# Tuning a minibinder against a MADS-box protein

The binder covers a largely hydrophobic surface of a MADS-box domain-containing protein from flowering plants (Mesangiospermae), made of an exposed β-strand edge and the helices flanking it.

Target sequence: MGRKKLPMRRIENPTSRQATYAKRKDGIFKKANELSILCDTDVALIMFSPTGRLTSFSSTGRVEDIFLRFVDRPDELRGGYVCRLSLVF

Starting binder, 84 residues: EEVEIDLEALNISSDEDLESIGLKVIRYFLRGRKDVERVYAYEREGNTYIFAIRFKDGNEVPITVIVKRLDGFIIIIFIFKRKR

Folding the sequences together gives this model.
């Protein structure tokens, strides 16, 4: 049981990395909500780093479940068009 | 509530193009389906993609998705038109 092994690299940036991630996530969620209201849409968000294995999702439910329910809607309920989203992001 | 995605199953590399990333995530969500024929990119404007899901019965479902890199993160936003 002799000693604790801590990854110094992770400790070196814990507060800065956590604060940057939280601020980025909040900003993106705010924009997604604005988009949802502006275009009368439901939105589901994924945010991740391919190398860091970080993920983040909308709090309105599981993204995968929301996706699958949309795919299974009858054609008249799905709509194939969304407003121009590049103006928001 | 947040939900974990199996990033290893997605096999996304850091330099992979955004269209491929969008396709991989959609295919991952559809992984348990037996009625899907193919998934492909139908249209792109900037960071906004329209992907199409083709089913074996001939039906196609368009999905509007924003796929973007920001500060080393990959952001994917699925846009679902509400029922009215």

The binder's fourth strand pairs with target residues D42 to F48, while its helix lies against the target helix carrying F67. All structures and changes in binding described here are computed, and none has been checked by measurement. Each step is compared with the parent, the best design up to that point.

## 1. Position 66

I66->K is predicted to weaken binding. In the binder's third strand, isoleucine rests against target L85 and F89; lysine only grazes L87 and F89, and binder I79 loses L85 too. A charge probably suits this greasy patch poorly.

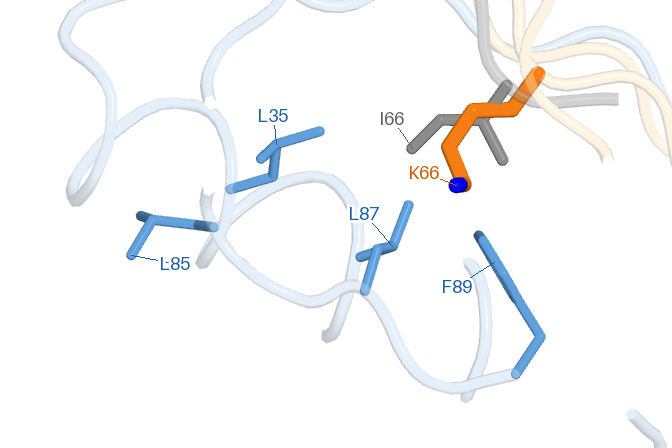
I66->K near target L85, L87 and F89, with the old side chain gray, the new one orange and target residues blue. Dashes in these pictures mark polar contacts in a single prediction; the description keeps to bonds found in a majority of the models.

## 2. Position 80

With F80->W, the design ranks worse. Late in the binder's fourth strand, phenylalanine fits against target D42, I66, F67 and F70. Tryptophan keeps the backbone hydrogen bond to D42 but loses F67, and binder E45 loses its salt bridge to target R84. The larger ring may be awkward to accommodate.

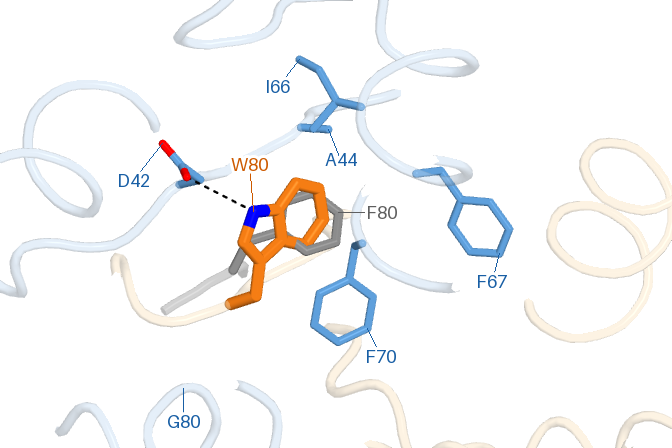
F80->W among target D42, I66, F67 and F70.

## 3. Positions 12, 75 and 77

I12->V, I75->V and I77->K together come out far behind in the prediction. In the parent, loop residue I12 contacts target F48, while the fourth strand's I75 meets target I28 and its I77 meets L45 and F89. The mutant cannot be placed reliably, so its contacts are unknown. Burying lysine is a plausible culprit, though not an isolated one.

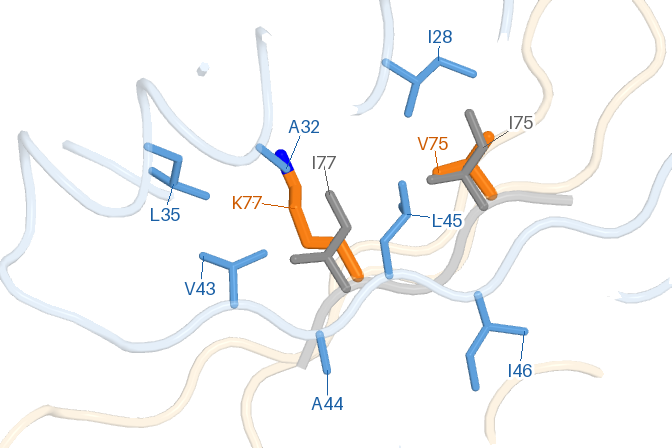
I77->K and I75->V near target I28, V43 and L45.

## 4. Positions 4, 25 and 33

E4->D, V25->I and R33->Y are predicted to be neutral. Binder position 4 has no lasting contact either way, and helix position 25 remains marginal. In the following loop, tyrosine trades arginine's salt bridge with target D72 for packing against V71 and D72. Gains and losses elsewhere may cancel.

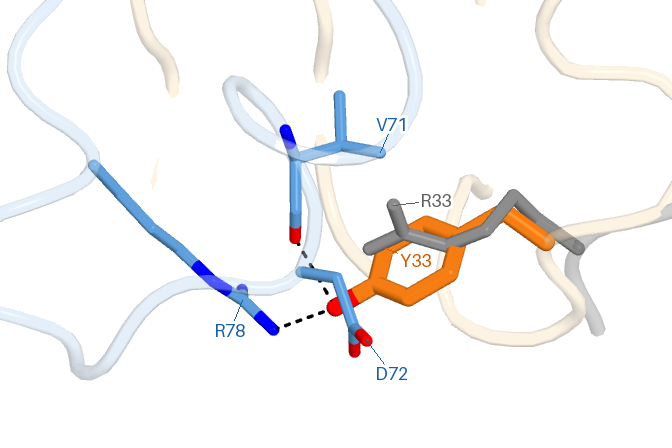
R33->Y near target V71 and D72, with the old binder laid onto the new pose.

## 5. Positions 2, 76 and 82

The design carrying E2->H, I76->V and R82->K is expected to be a stronger binder, and becomes the parent. Histidine gives up a salt bridge to target K25. Valine keeps the strand pairing with target I46 but loses F48. In the binder's tail, lysine stays against target D40, T41 and D42 without arginine's salt bridges. These losses do not explain the gain.

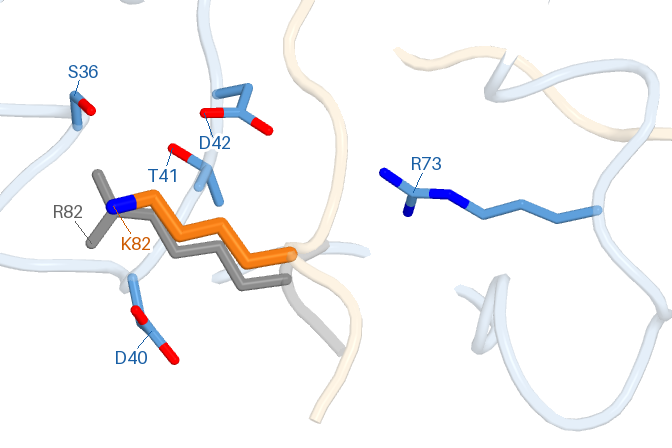
R82->K beside target D40, T41 and D42.

## 6. Positions 10, 73 and 75

L10->K, F73->Y and I75->H rank worse as a set. Lysine abandons the binder loop's contact with target F48. At the start of the fourth strand, tyrosine exchanges target M47 for F48. Histidine retains target I28, adds L45 and M47, and hydrogen-bonds to Y21. Each mutation brings polarity to a hydrophobic area, which may outweigh the new contacts.

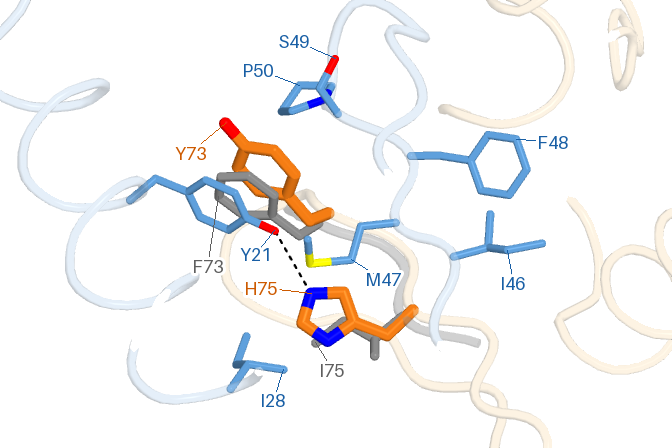
F73->Y and I75->H near target Y21, I28, M47 and F48.

## 7. Positions 73, 74 and 81

F73->E, I74->L and K81->R are predicted to weaken binding substantially. Glutamate remains against target Y21, S49 and P50 but loses M47, while leucine preserves the pairing with F48. In the tail, arginine replaces a backbone hydrogen bond to target R73 with packing against E76. Swapping an aromatic ring for a charge seems the likeliest cost.

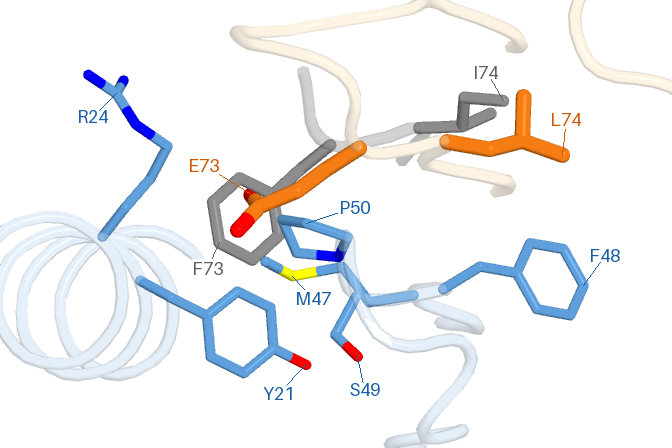
F73->E and I74->L near target Y21, M47, F48 and P50.

## 8. Positions 63, 68 and 72

I63->S, K68->G and G72->D leave the prediction about level. In the binder's third strand, serine largely lets go of target F70, and glycine loses a hydrogen bond to the F89 backbone. In the adjoining turn, aspartate gains a salt bridge to target R17, perhaps compensating.

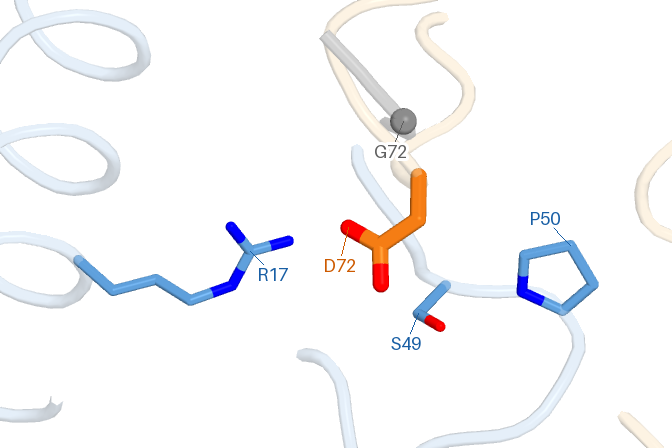
G72->D near target R17, S49 and P50.

## 9. Position 45

E45->W is predicted to be neutral. This residue in the binder's first strand trades its salt bridge with target R84 for hydrophobic contact with L87, apparently an even exchange.

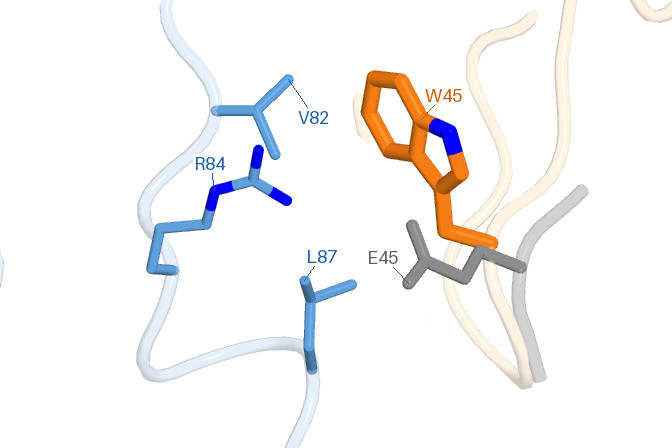
E45->W near target V82, R84 and L87.

## 10. Positions 26, 45 and 80

The combination I26->F, E45->Y and F80->I comes out behind in the prediction. Binder helix position 26 still meets target F67, while tyrosine gives up the R84 salt bridge and merely brushes V82. Isoleucine keeps its backbone bond to target D42 but no longer packs against D42 or F67. Its β-branched shape may fit poorly, although the mutations cannot be separated.

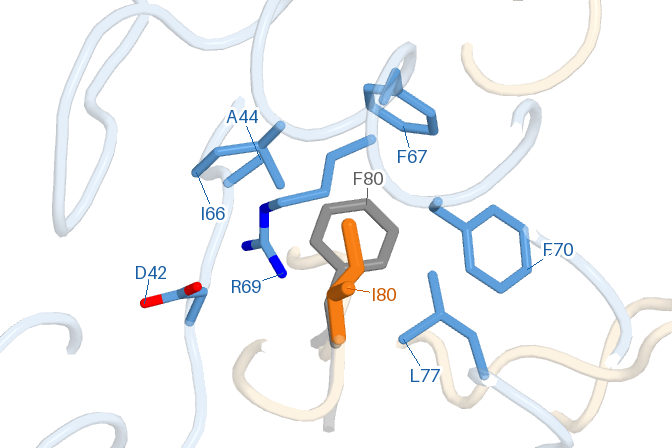
F80->I among target D42, I66, F67 and F70.

## 11. Position 77

I77->L is predicted to strengthen binding and is carried forward. Leucine keeps isoleucine's contacts with target L45 and F89 and also reaches V43, while binder K82 gains a salt bridge to target D40. Size and hydrophobicity are essentially unchanged, so moving the branch point outward probably improves the fit.

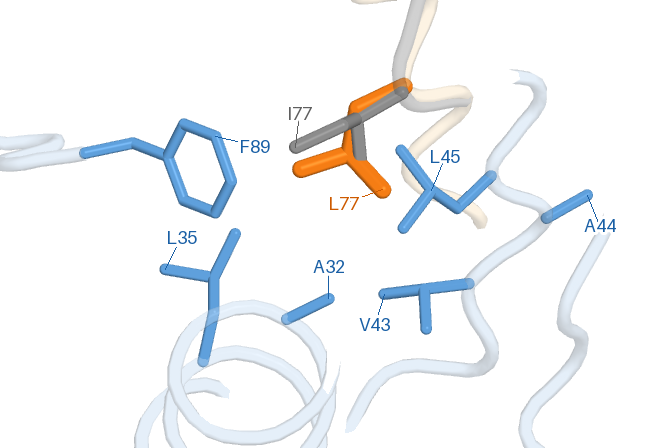
L77 replacing isoleucine in the binder, beside target V43, L45 and F89.

## 12. Position 80

With F80->L, the design ranks about the same. Leucine retains target D42, I66 and F70, loses F67, and adds a backbone hydrogen bond to T41. Tryptophan and isoleucine also lost F67, so that loss alone is unlikely to explain their results; side-chain shape may matter more.

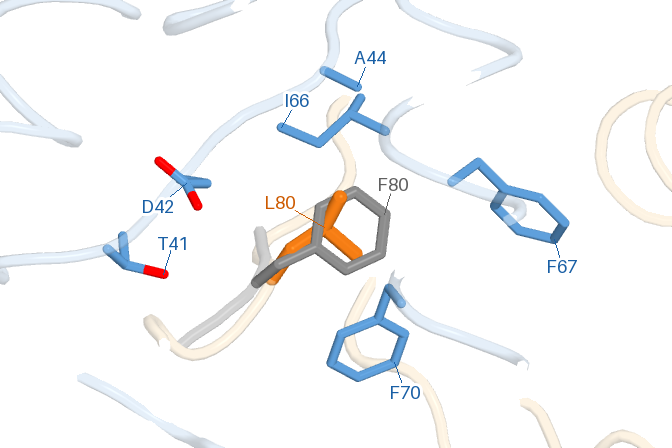
F80->L near target T41, D42, I66 and F70.

## 13. Positions 31, 48 and 77

R31->Y, T48->Y and L77->W are expected to give a much weaker binder. The binder helix loses its salt bridge to target E64, while Y48 in the second strand settles against target L87. Tryptophan adds target A32 and L35 to leucine's contacts, but binder I66 loses F89 and I79 loses L35. Crowding is a reasonable suspicion.

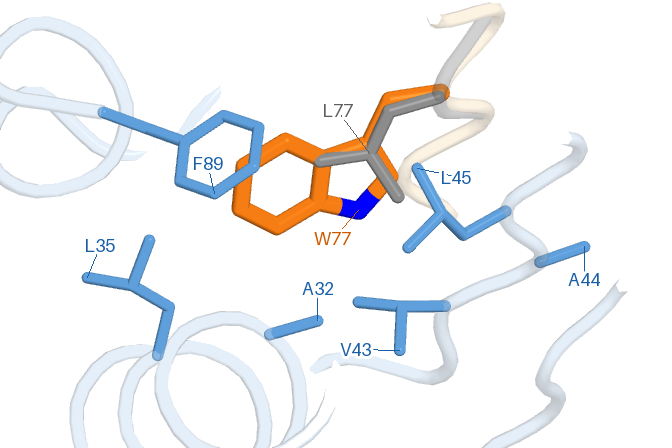
L77->W among target A32, L35, V43, L45 and F89.

## 14. Position 75

I75->M is predicted to be deleterious. Methionine keeps target I28 and M47 and extends to L45 and F89, so lost packing is not the explanation. Isoleucine's rigidity and preference for β-strands may be worth more than the extra reach.

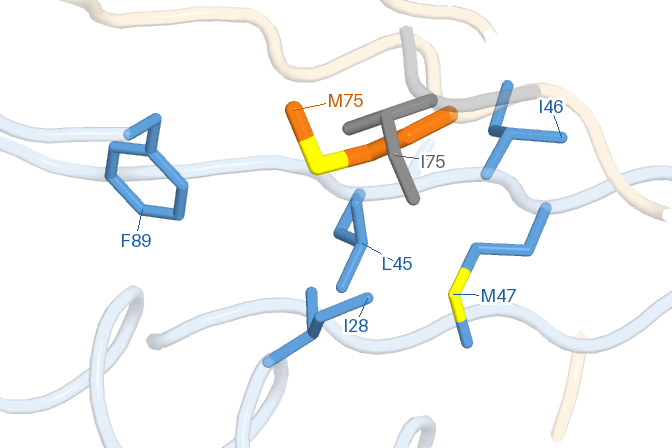
I75->M near target I28, L45, M47 and F89.

## 15. Positions 29, 68 and 81

F29->L, K68->Q and K81->P make little difference to the prediction. In the binder helix, leucine holds target E64 and F67 but releases I46 and V63. Glutamine keeps the hydrogen bond to target F89 without lysine's packing. Proline retains the backbone bond to target R73 and adds F70 and G80, possibly offsetting those losses.

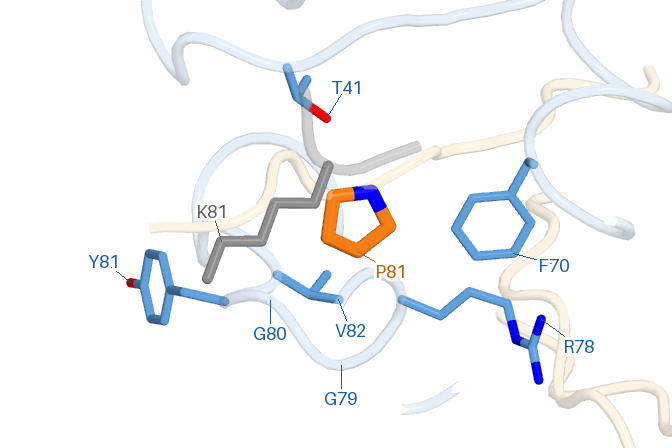
K81->P near target F70 and G80.

## 16. Positions 59, 66 and 78

N59->Q, I66->V and F78->V rank far worse. Glutamine, in the binder's third strand, gains a hydrogen bond to target D75, but V66 falls short of target F89. V78 keeps its backbone bond to target A44 and its contact with F67, yet loses the packing against A44. Shrinking these hydrophobic side chains probably leaves gaps.

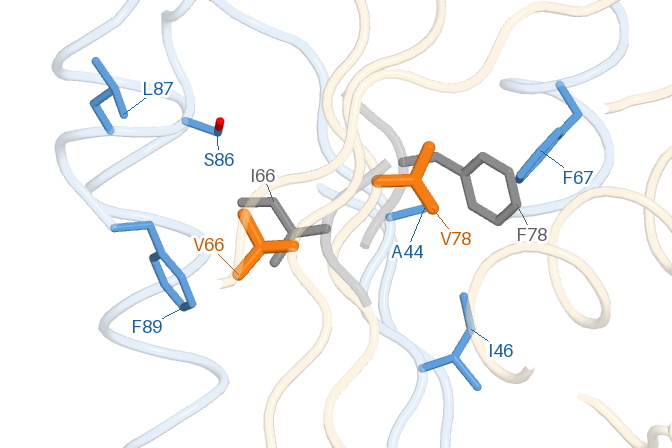
F78->V and I66->V near target A44, F67 and F89.

## 17. Positions 1, 45 and 63

For E1->W, E45->L and I63->L, the predicted effect is neutral. The binder's first residue leaves target R62 and only skims S56 to S58. Position 45, disengaged in this parent, now meets target L87, and position 63 adds F67 to F70. The added hydrophobic contact brings no evident net benefit.

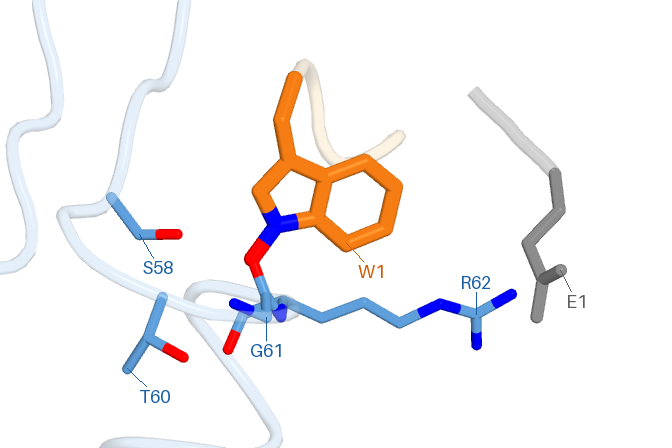
E1->W near target S58 and R62, with the old binder laid onto the new pose.

## 18. Positions 48, 68 and 83

T48->D, K68->Q and K83->A come out ahead in the prediction and are kept. Binder position 48, previously just grazing target L87, now forms a salt bridge with R84. Glutamine preserves the hydrogen bond to target F89. Alanine touches the target only lightly, but removes a positive charge near R73. Better charge matching is plausible, though no mutation is tested alone.

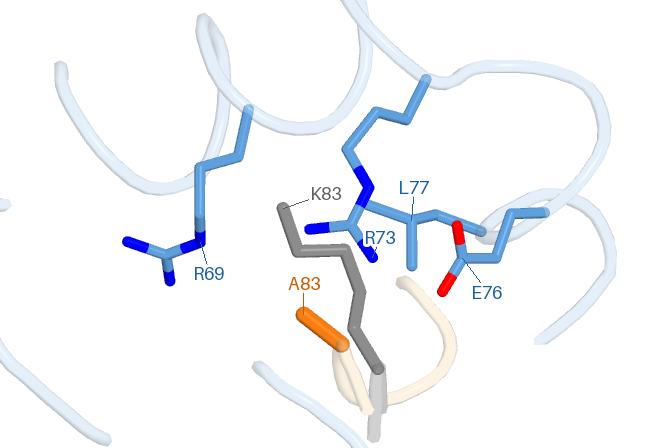
K83->A near target R69, R73, E76 and L77.

## The final design

The best design comes from step 18 and carries E2->H, T48->D, K68->Q, I76->V, I77->L, R82->K and K83->A. It ranks far better than the start, with a confidently predicted interface.

Final binder: EHVEIDLEALNISSDEDLESIGLKVIRYFLRGRKDVERVYAYEREGNDYIFAIRFKDGNEVPITVIVQRLDGFIIVLFIFKKAR

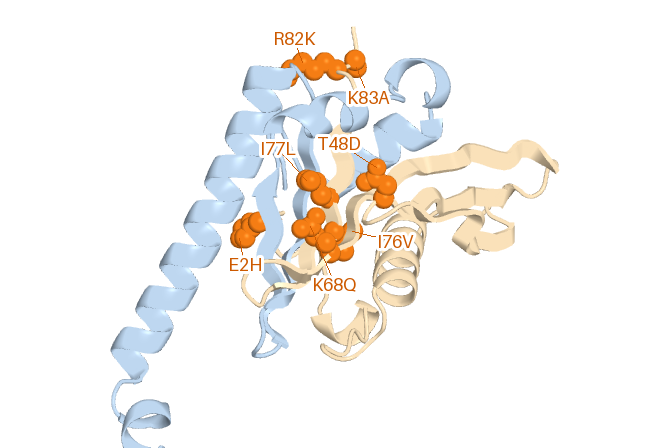
The final complex, with the target pale blue, the binder pale orange and side chains that differ from the start as orange spheres.

## What this target wants

The predictions favor a binder strand whose even positions from 74 to 80 pair with target F48, I46, A44 and D42, and whose hydrophobic side chains fit closely. On one face, they favor phenylalanine at binder position 73 against target Y21 and M47, isoleucine at 75, and leucine at 77 against L45 and F89. On the other, they favor phenylalanine at 78, and phenylalanine or leucine at 80, toward target F67 and F70. Binder I26, F29 and L30 also cover F67, and position 66 does best as isoleucine.

Around this core, the favored design pairs binder R31, R33, D48 and K82 with target E64, D72, R84 and D42, although peripheral positions often tolerate change. The predictions argue against lysine at binder position 66, methionine at 75 and tryptophan at 80. Less certainly, because other mutations came with them, they disfavor charges at 73 or 77, tryptophan at 77, and valine at 66 or 78.